# Fitting a nanobody to a DUF3293 domain

This site on a DUF3293 domain-containing protein from Xanthomonadaceae mixes two kinds of chemistry. Prolines and leucines offer nonpolar surface, while arginines, serines and acidic residues nearby need polar partners or water. A nanobody has to cover the first kind without stranding the second. All structures and outcomes here are computed, and experiments might show different effects on binding.

Target sequence: MNDQHSIDDARLITLLHAYLAARYRWQSRSDWHDVVIGLPTPGLDLRYPDASSYGLLSAWNPQSDVRAPTENRRADKALEAELAATGLPCIPAFASAADRSWREPSWIVFGMQVEAFDALARRFGQLGTLWWRRESPVRLRMDARRPEGLEGDSDVDWLR

Starting nanobody: QVQLVETGGGLVQPGGSLRLSCAASGFTGVRPWEGWARQVPGKGLEWVSYITPSGNIYYQDSVKGRFTISRDNAKSTVYLQMNSLKPEDTAVYYCATFYYDDEDDEPYQSWGQGTQVTVSS

Here is the predicted structure of the unmutated complex.
Amino acid sequence: MNDQHSIDDARLITLLHAYLAARYRWQSRSDWHDVVIGLPTPGLDLRYPDASSYGLLSAWNPQSDVRAPTENRRADKALEAELAATGLPCIPAFASAADRSWREPSWIVFGMQVEAFDALARRFGQLGTLWWRRESPVRLRMDARRPEGLEGDSDVDWLR
Amino acid sequence: QVQLVETGGGLVQPGGSLRLSCAASGFTGVRPWEGWARQVPGKGLEWVSYITPSGNIYYQDSVKGRFTISRDNAKSTVYLQMNSLKPEDTAVYYCATFYYDDEDDEPYQSWGQGTQVTVSS
């Protein structure tokens, strides 16, 4: 349960810009393929013709607070188990900083309704996630209220 | 494998029109994603319009009502009709196609070399 803004606006803006600049990728048999906020993902649509939607999330470093690798691996296993229990297809993915100062293993789940996806991400403490419908542009989802005075971004959804 | 050649760019006054063409060769028979992106000076690459394999068409908000994408399958050519051009449309325009190779079970993408569009008095 978390009811209040525990993150100040300056940190939230910093993280927003980091998430917008981050590199998100998935791997086919032999190559890595980008997931770019504001663009569609033709590679996923072509490879997975039955997918209706995509959700990209991580269990690593909730709220972007660095923690021990063993804690992150345990959370990742828990996320993998929850995704498996849904019966929905999913594939591994990765997110990393543009300057490669960090990288996180991630998952792309197919066909999850956005409300369930947001609830899952919130249980894992994830401030930023990606969700989009097939053939539509990728959207960044921020589990926070948009800071006063920040210009809106048409590719960003503020959830609170 | 797929090669793309853009034509139709140039210099035009505000309010003018241009028609960009993108001729493709080397397709393996699967209808691809096809579209246009642009590189505006001082900004990153942005998607302008695309046609999906299911035939759906997308336009960026800033160009809706002014630009029209179309495809001639017999000529393997995608067009972008650009009307009511504004100085902010000045950019290098790239066509792109995303396709799936059934033999490799792999997605691929191809981009053209780009064509300059300049809207200026």

Numbering runs sequentially along each chain and follows no antibody scheme. Every mutation is in the binder, and each round is compared with the parent, the best design up to that point.

## Round 1: F98Y, Y99I

In CDR3, F98 rests on target P42, while Y99 only grazes target L46. According to the prediction, the pair makes the binder worse at holding the target, so the parent stays. No reliable pose emerges. A new hydroxyl may sit poorly against the nonpolar proline, though the change at 99 could equally be responsible.

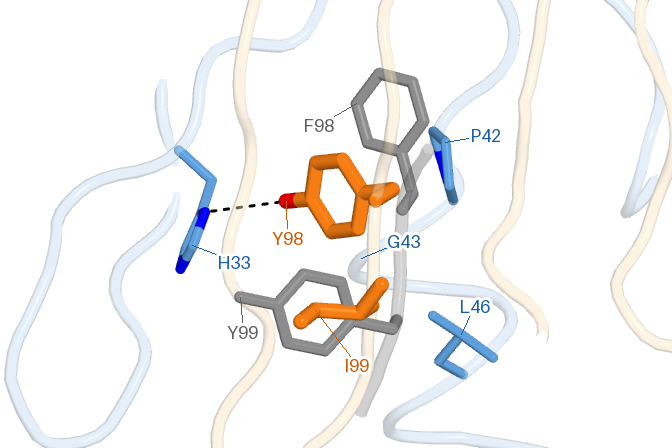
F98Y and Y99I near target H33, P42, G43 and L46, with old side chains gray, new ones orange and target residues blue. Throughout, dashed lines are the polar contacts of just the one model drawn; a bond that most other predictions lack is treated as absent in the text.

## Round 2: P53Y, N56D, Y99F, D105E

Binder P53 brushes target L46 and E135, and Y99 brushes L46. N56 hydrogen-bonds to target E135, and D105 forms a salt bridge with target R47. The set appears detrimental to predicted binding and is dropped. The model cannot place this variant confidently. One plausible cost is N56D, which puts a negative charge where an amide bonded to a glutamate.

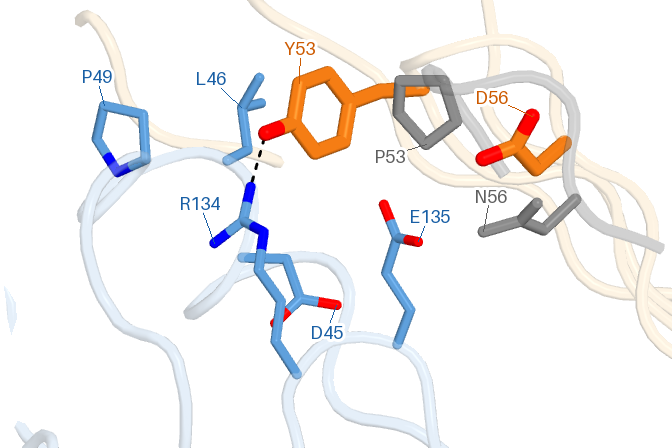
P53Y and N56D near target D45, L46, R134 and E135.

## Round 3: G55D, P107V

G55 in CDR2 has no steady partner, and P107 in CDR3 lies against target H33 and G43. Probably, these mutations leave the binder binding more tightly in the model, and both are carried forward. V107 keeps the same partners, D55 finds none, and binder E106 now sits near the like-charged target D31. These contacts do not explain the gain.

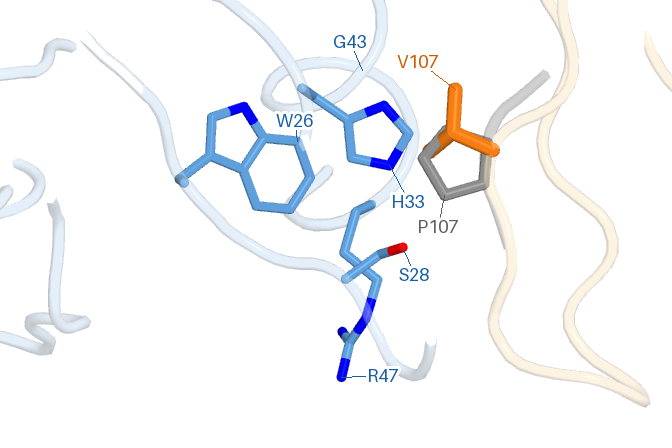
P107V near target W26, S28, H33, G43 and R47.

## Round 4: T52G, S54G, D105N

Binder T52 and S54 both hydrogen-bond to target E135, and D105 pairs with target R47. The prediction has this trio making the binder far worse at holding the target, and it is discarded. There is no trustworthy pose. Glycines lack the hydroxyls and asparagine lacks the charge, so polar attachments at separate parts of the site are probably weakened together.

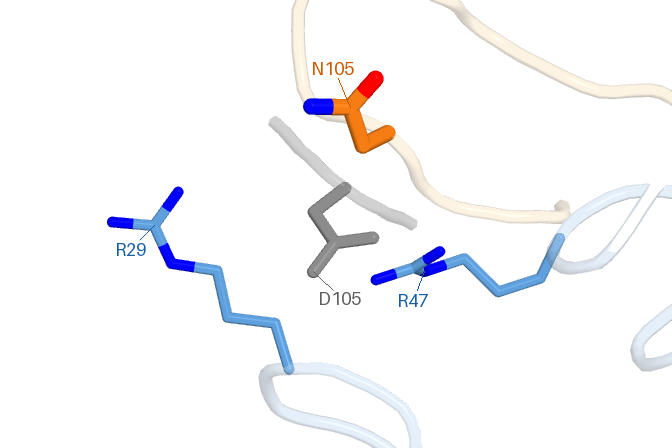
D105N, laid onto the parent's pose, near target R29 and R47.

## Round 5: Y50K, Y99S

Binder Y50 packs against target P40, and Y99 has only a glancing contact with target L46. The pair appears highly detrimental to computed binding, so the parent stands. The placement becomes uncertain. Lysine probably covers a proline less well than an aromatic ring does, and Y99 may support its own loop in ways that target contacts miss.

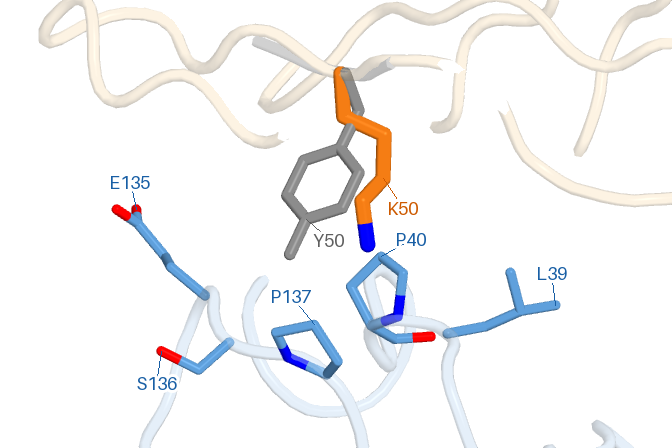
Y50K, laid onto the parent's pose, near target L39, P40, E135 and P137.

## Round 6: W33K, D104S

W33 in CDR1 spreads across target P40, P42, D45, L46 and E135, whereas binder D104 just reaches target R29. These mutations probably leave the binder binding much less tightly in the model, and neither is kept. No dependable pose results. Losing the broad indole is the likelier cause, since a flexible lysine cannot replace its flat surface, even with acids nearby.

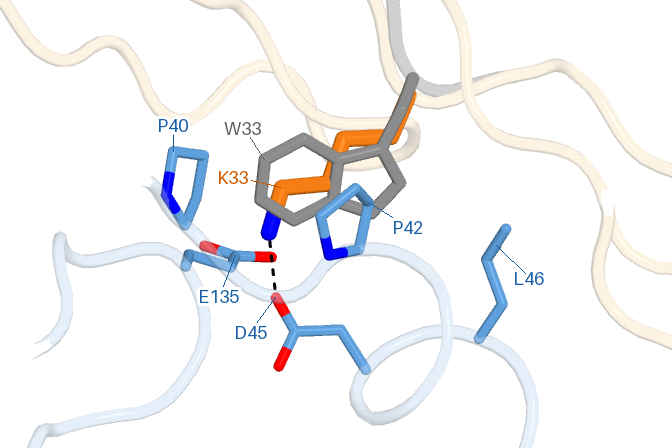
W33K near target P40, P42, D45, L46 and E135.

## Round 7: Y100M, E106Y

Binder Y100 lies on target L46 and R47. Binder E106 hydrogen-bonds to target S28 and S30, including the latter's backbone. According to the prediction, the pair makes the binder much worse at holding the target, and it is rejected. The model settles on no pose. Methionine gives up a ring against the helix, and tyrosine probably cannot reproduce a carboxylate's bonds to the serine loop.

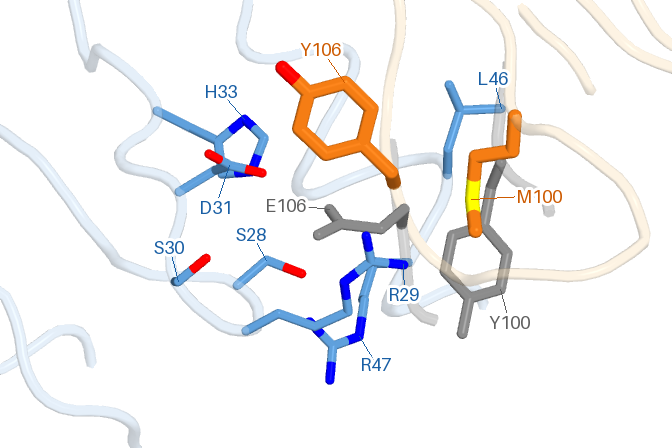
E106Y and Y100M near target S28, R29, S30, L46 and R47.

## Round 8: W33V, Y100W

Binder W33 covers the target patch around P40, P42 and L46, while Y100 meets L46 and R47. The combination appears severely detrimental to predicted binding, and the parent remains. Without a credible pose, the reason is conjecture: valine may leave the patch uncovered, and an indole at 100 may not fit where tyrosine does.

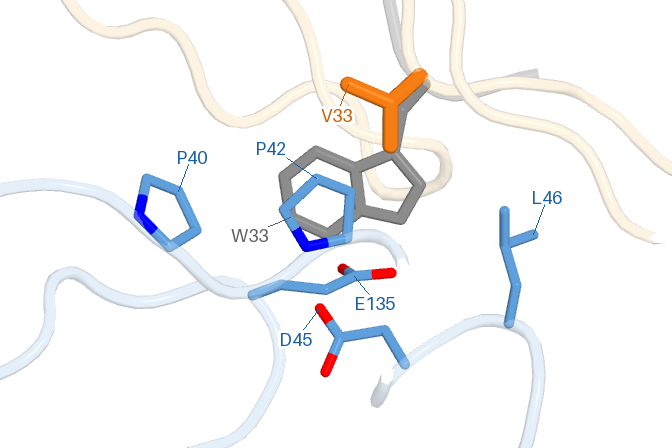
W33V near target P40, P42, D45, L46 and E135.

## Round 9: R31K, T52S, F98V, Q109E

Binder R31 and Q109 have no steady partners, T52 hydrogen-bonds to target E135, and F98 rests on target P42. The modelled binder probably holds on more tightly with this set, which becomes the parent.

V98 touches both target P42 and L46, and S52 preserves the hydrogen bond. K31 grazes target L46, and E109 grazes target H33. Binder W33 loses some contacts while W47, Y50 and P53 gain others. A smaller residue at 98 may let the surfaces settle differently, but no mutation can take the credit alone.

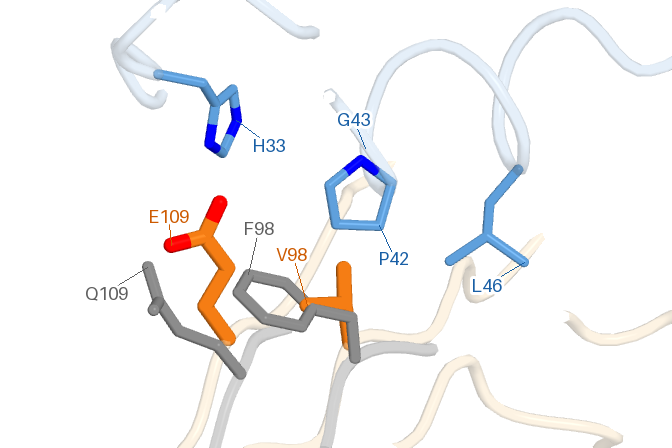
F98V and Q109E near target H33, P42, G43 and L46.

## Round 10: P53A, Y100V, V107N

Binder P53 now packs on target L46, Y100 on L46 and R47, and V107 on target H33 and G43. By the prediction, these mutations make the binder far worse at holding the target, and they are set aside. No convincing pose is found. Each removes nonpolar surface from an existing contact, so the losses may add up.

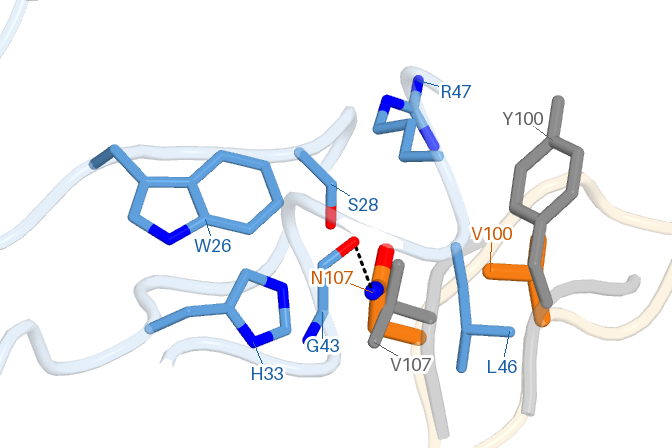
V107N and Y100V near target H33, G43, L46 and R47.

## Round 11: Y58I, Y100I

Binder Y58 has no steady contact in this parent, while Y100 spans target L46 and R47. The pair appears strongly detrimental to computed binding and is not retained. I100 keeps L46 but loses R47, although binder D105 and V107 make new contacts with that arginine. I58 only skims target E135 and S136, and binder Y50 loses E135. Hydrophobicity alone seems insufficient at 100, where a ring can lie along arginine.

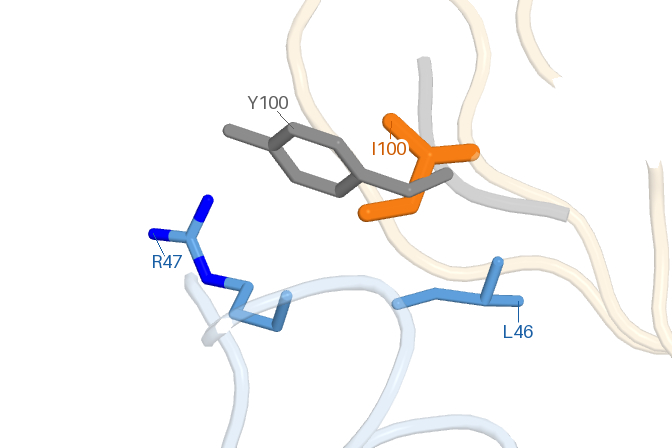
Y100I near target L46 and R47.

## Round 12: K31R, S52T, D55G, V98F

These mutations restore starting residues. Binder K31 grazes target L46, S52 bonds to E135, D55 has no partner, and V98 touches P42 and L46. Probably, the reversions leave the binder binding far less tightly in the model, so the parent is unchanged. F98 keeps target P42 but misses L46, binder Y50 loses target E135, and binder E106 stops packing on target D31. The result fits a preference for valine at 98, though such modest contact changes hardly explain its size.

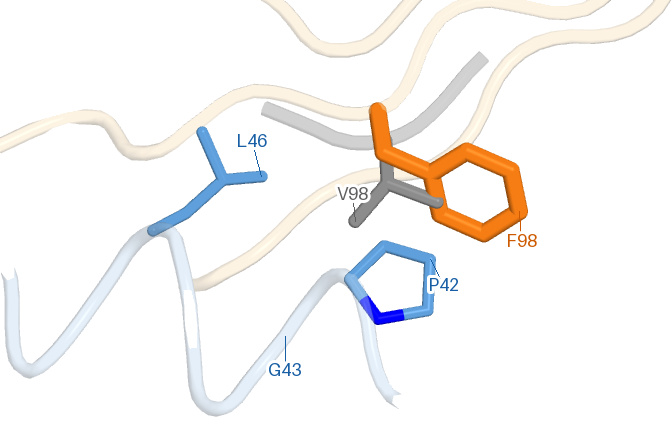
V98F near target P42, G43 and L46.

## Round 13: Y50F, D105P, V107L

Binder Y50 packs on target P40 and E135 and hydrogen-bonds to the E135 backbone. D105 pairs with target R47, and V107 meets target H33 and G43. According to the prediction, the trio makes the binder much worse at holding the target, and it is abandoned. The pose is unresolved. Proline removes the charge and restricts the backbone, phenylalanine lacks the hydroxyl, and leucine may crowd its neighbours; any could contribute.

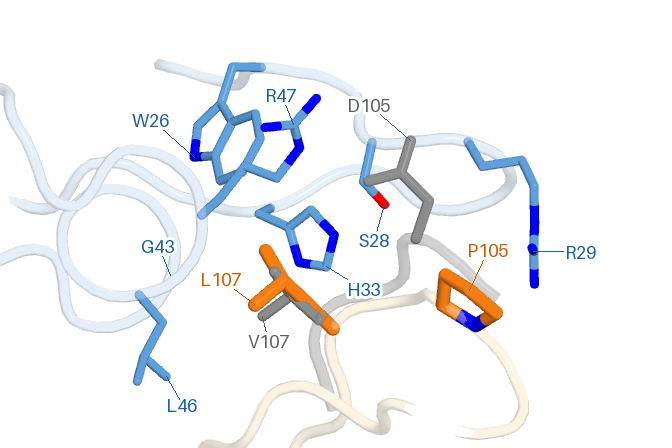
V107L and D105P near target R29, H33, G43 and R47.

## Round 14: V30S, D102P, D104Y

Binder V30 and D102 have no steady target contacts, and D104 makes a backbone hydrogen bond with target R29. The set appears beneficial to predicted binding and is carried forward. The new serine and proline also have no partners, and Y104 only brushes target R29. Contacts offer no explanation, though proline might steady CDR3, and shedding acids might ease repulsion within that loop.

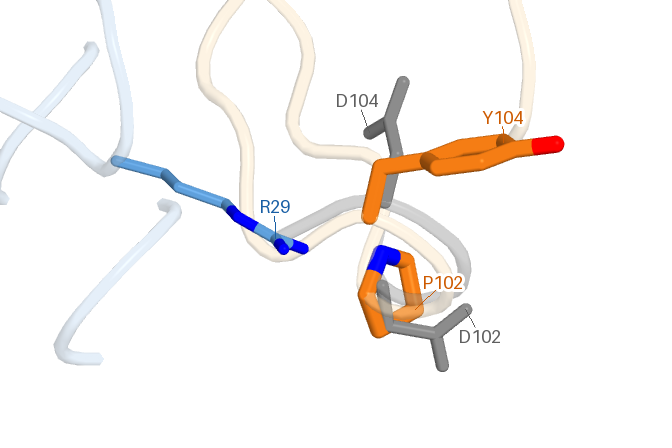
D104Y and D102P, with target R29.

## Round 15: G29F, I57A

Neither G29 in CDR1 nor I57 in CDR2 touches the target steadily. The pair probably leaves the modelled binder binding more tightly, and both mutations join the parent. The new residues make no steady contact either. Binder W33 regains target L46 and E135, and Y50 picks up target L39 while losing its bond to the E135 backbone. Binder W47 leaves target L39 and P137. The benefit is presumably indirect, perhaps through loop shape.

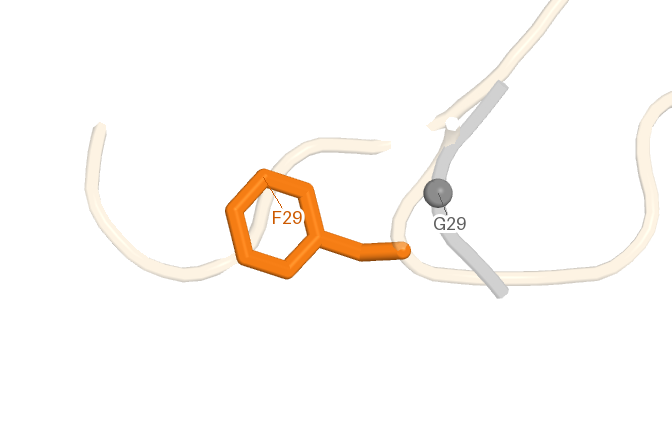
G29F, with no target residue close enough to be drawn.

## Round 16: Y50W, Y99S, E109D

Binder Y50 covers target L39, P40 and P42, Y99 grazes L46, and E109 now hydrogen-bonds to target H33. The prediction says these mutations make the binder far worse at holding the target, so none is adopted. W50 and S99 keep their predecessors' partners, but D109 scarcely reaches target H33, and binder E106 stops packing on target R29. Aspartate may be too short, although neither other mutation is cleared.

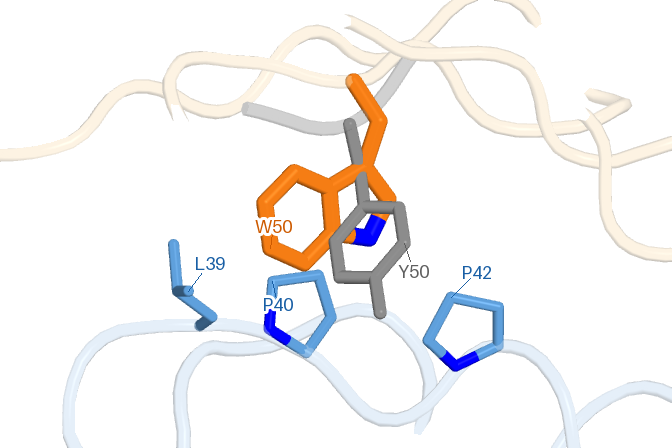
Y50W near target L39, P40 and P42.

## Round 17: Y58L, Y59R, Y100H

Binder Y58 now packs on target P40, E135 and P137 and hydrogen-bonds to the E135 backbone. Y59 skims target G38 and L39, and Y100 lies on L46 and R47. The set appears detrimental to computed binding, and the parent stays.

L58 retains only target P40, R59 has no steady partner, and H100 keeps tyrosine's partners. Binder S52 regains target E135 and W47 regains L39, but Y50 loses P42. Binder D61 is no longer close to target D153 and D155. That relief apparently cannot offset the losses, most visibly at 58.

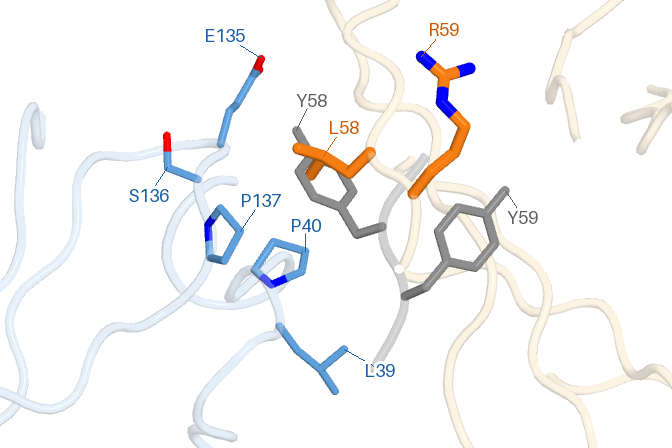
Y58L and Y59R near target L39, P40, E135 and P137.

## Round 18: Y58N, Y59M, Y100H, E106S

Binder Y58, Y59 and Y100 start with the contacts just described, and E106 hydrogen-bonds to the side chains of target S28 and S30 and the backbone of R29 and S30. Probably, this set leaves the binder binding much less tightly in the model, and it is rejected.

The pose shifts. N58 merely grazes target E135, M59 has no steady partner, and S106 barely reaches target S28 and R29, while H100 keeps L46 and R47. Since round 17 shares Y100H, the larger drop plausibly reflects the lost glutamate bonds, though positions 58 and 59 also differ.

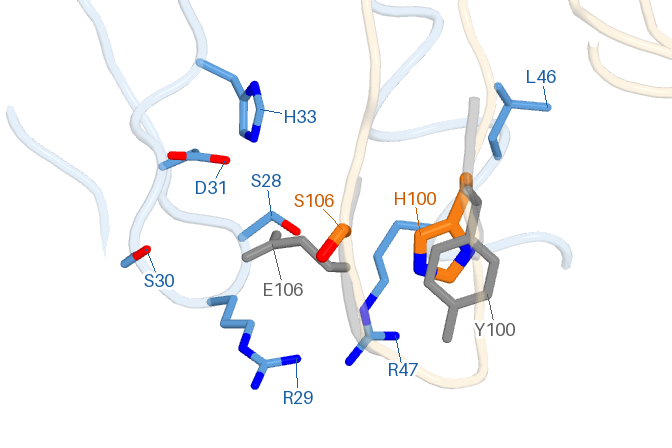
E106S and Y100H near target S28, R29, S30, L46 and R47.

## What this target wants from a binder

The best design comes from round 15 and carries G29F, V30S, R31K, T52S, G55D, I57A, F98V, D102P, D104Y, P107V and Q109E. It is predicted to bind far better than the start, with a confidently modelled interface.

Final nanobody: QVQLVETGGGLVQPGGSLRLSCAASGFTFSKPWEGWARQVPGKGLEWVSYISPSDNAYYQDSVKGRFTISRDNAKSTVYLQMNSLKPEDTAVYYCATVYYDPEYDEVYESWGQGTQVTVSS

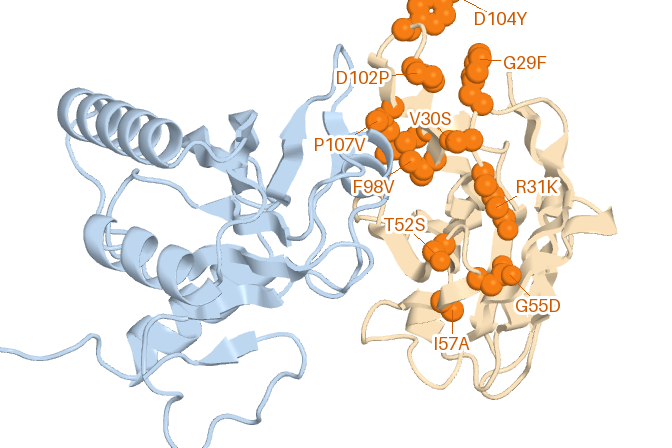
The final complex, with the target pale blue, the binder pale orange and side chains that differ from the start as orange spheres.

The predictions favor aromatic cover for the target's prolines and leucines. Binder W33, Y50 and Y58 gather around target P40 and between them reach L39, P42, L46, E135 and P137. Binder Y100 lies on target L46 and R47. Compact valines suit binder position 98, against target P42, and position 107, against target S28, H33 and G43.

At the polar edge, they favor carboxylates of the right reach: binder D105 for target R47, E106 for the target's S28–S30 loop, and E109 for target H33. Like charges persist, with binder E106 near target D31 and binder D61 near target D153 and D155, so some repulsion appears tolerable.

The models argue against replacing those aromatics, even with other rings, against neutralizing or resizing those acids, and against changing binder Y99 despite its slight contact. Every predicted gain includes changes at positions with no steady target contact, which makes such positions worth exploring. Because mutations always come in groups, each single-position preference remains an inference.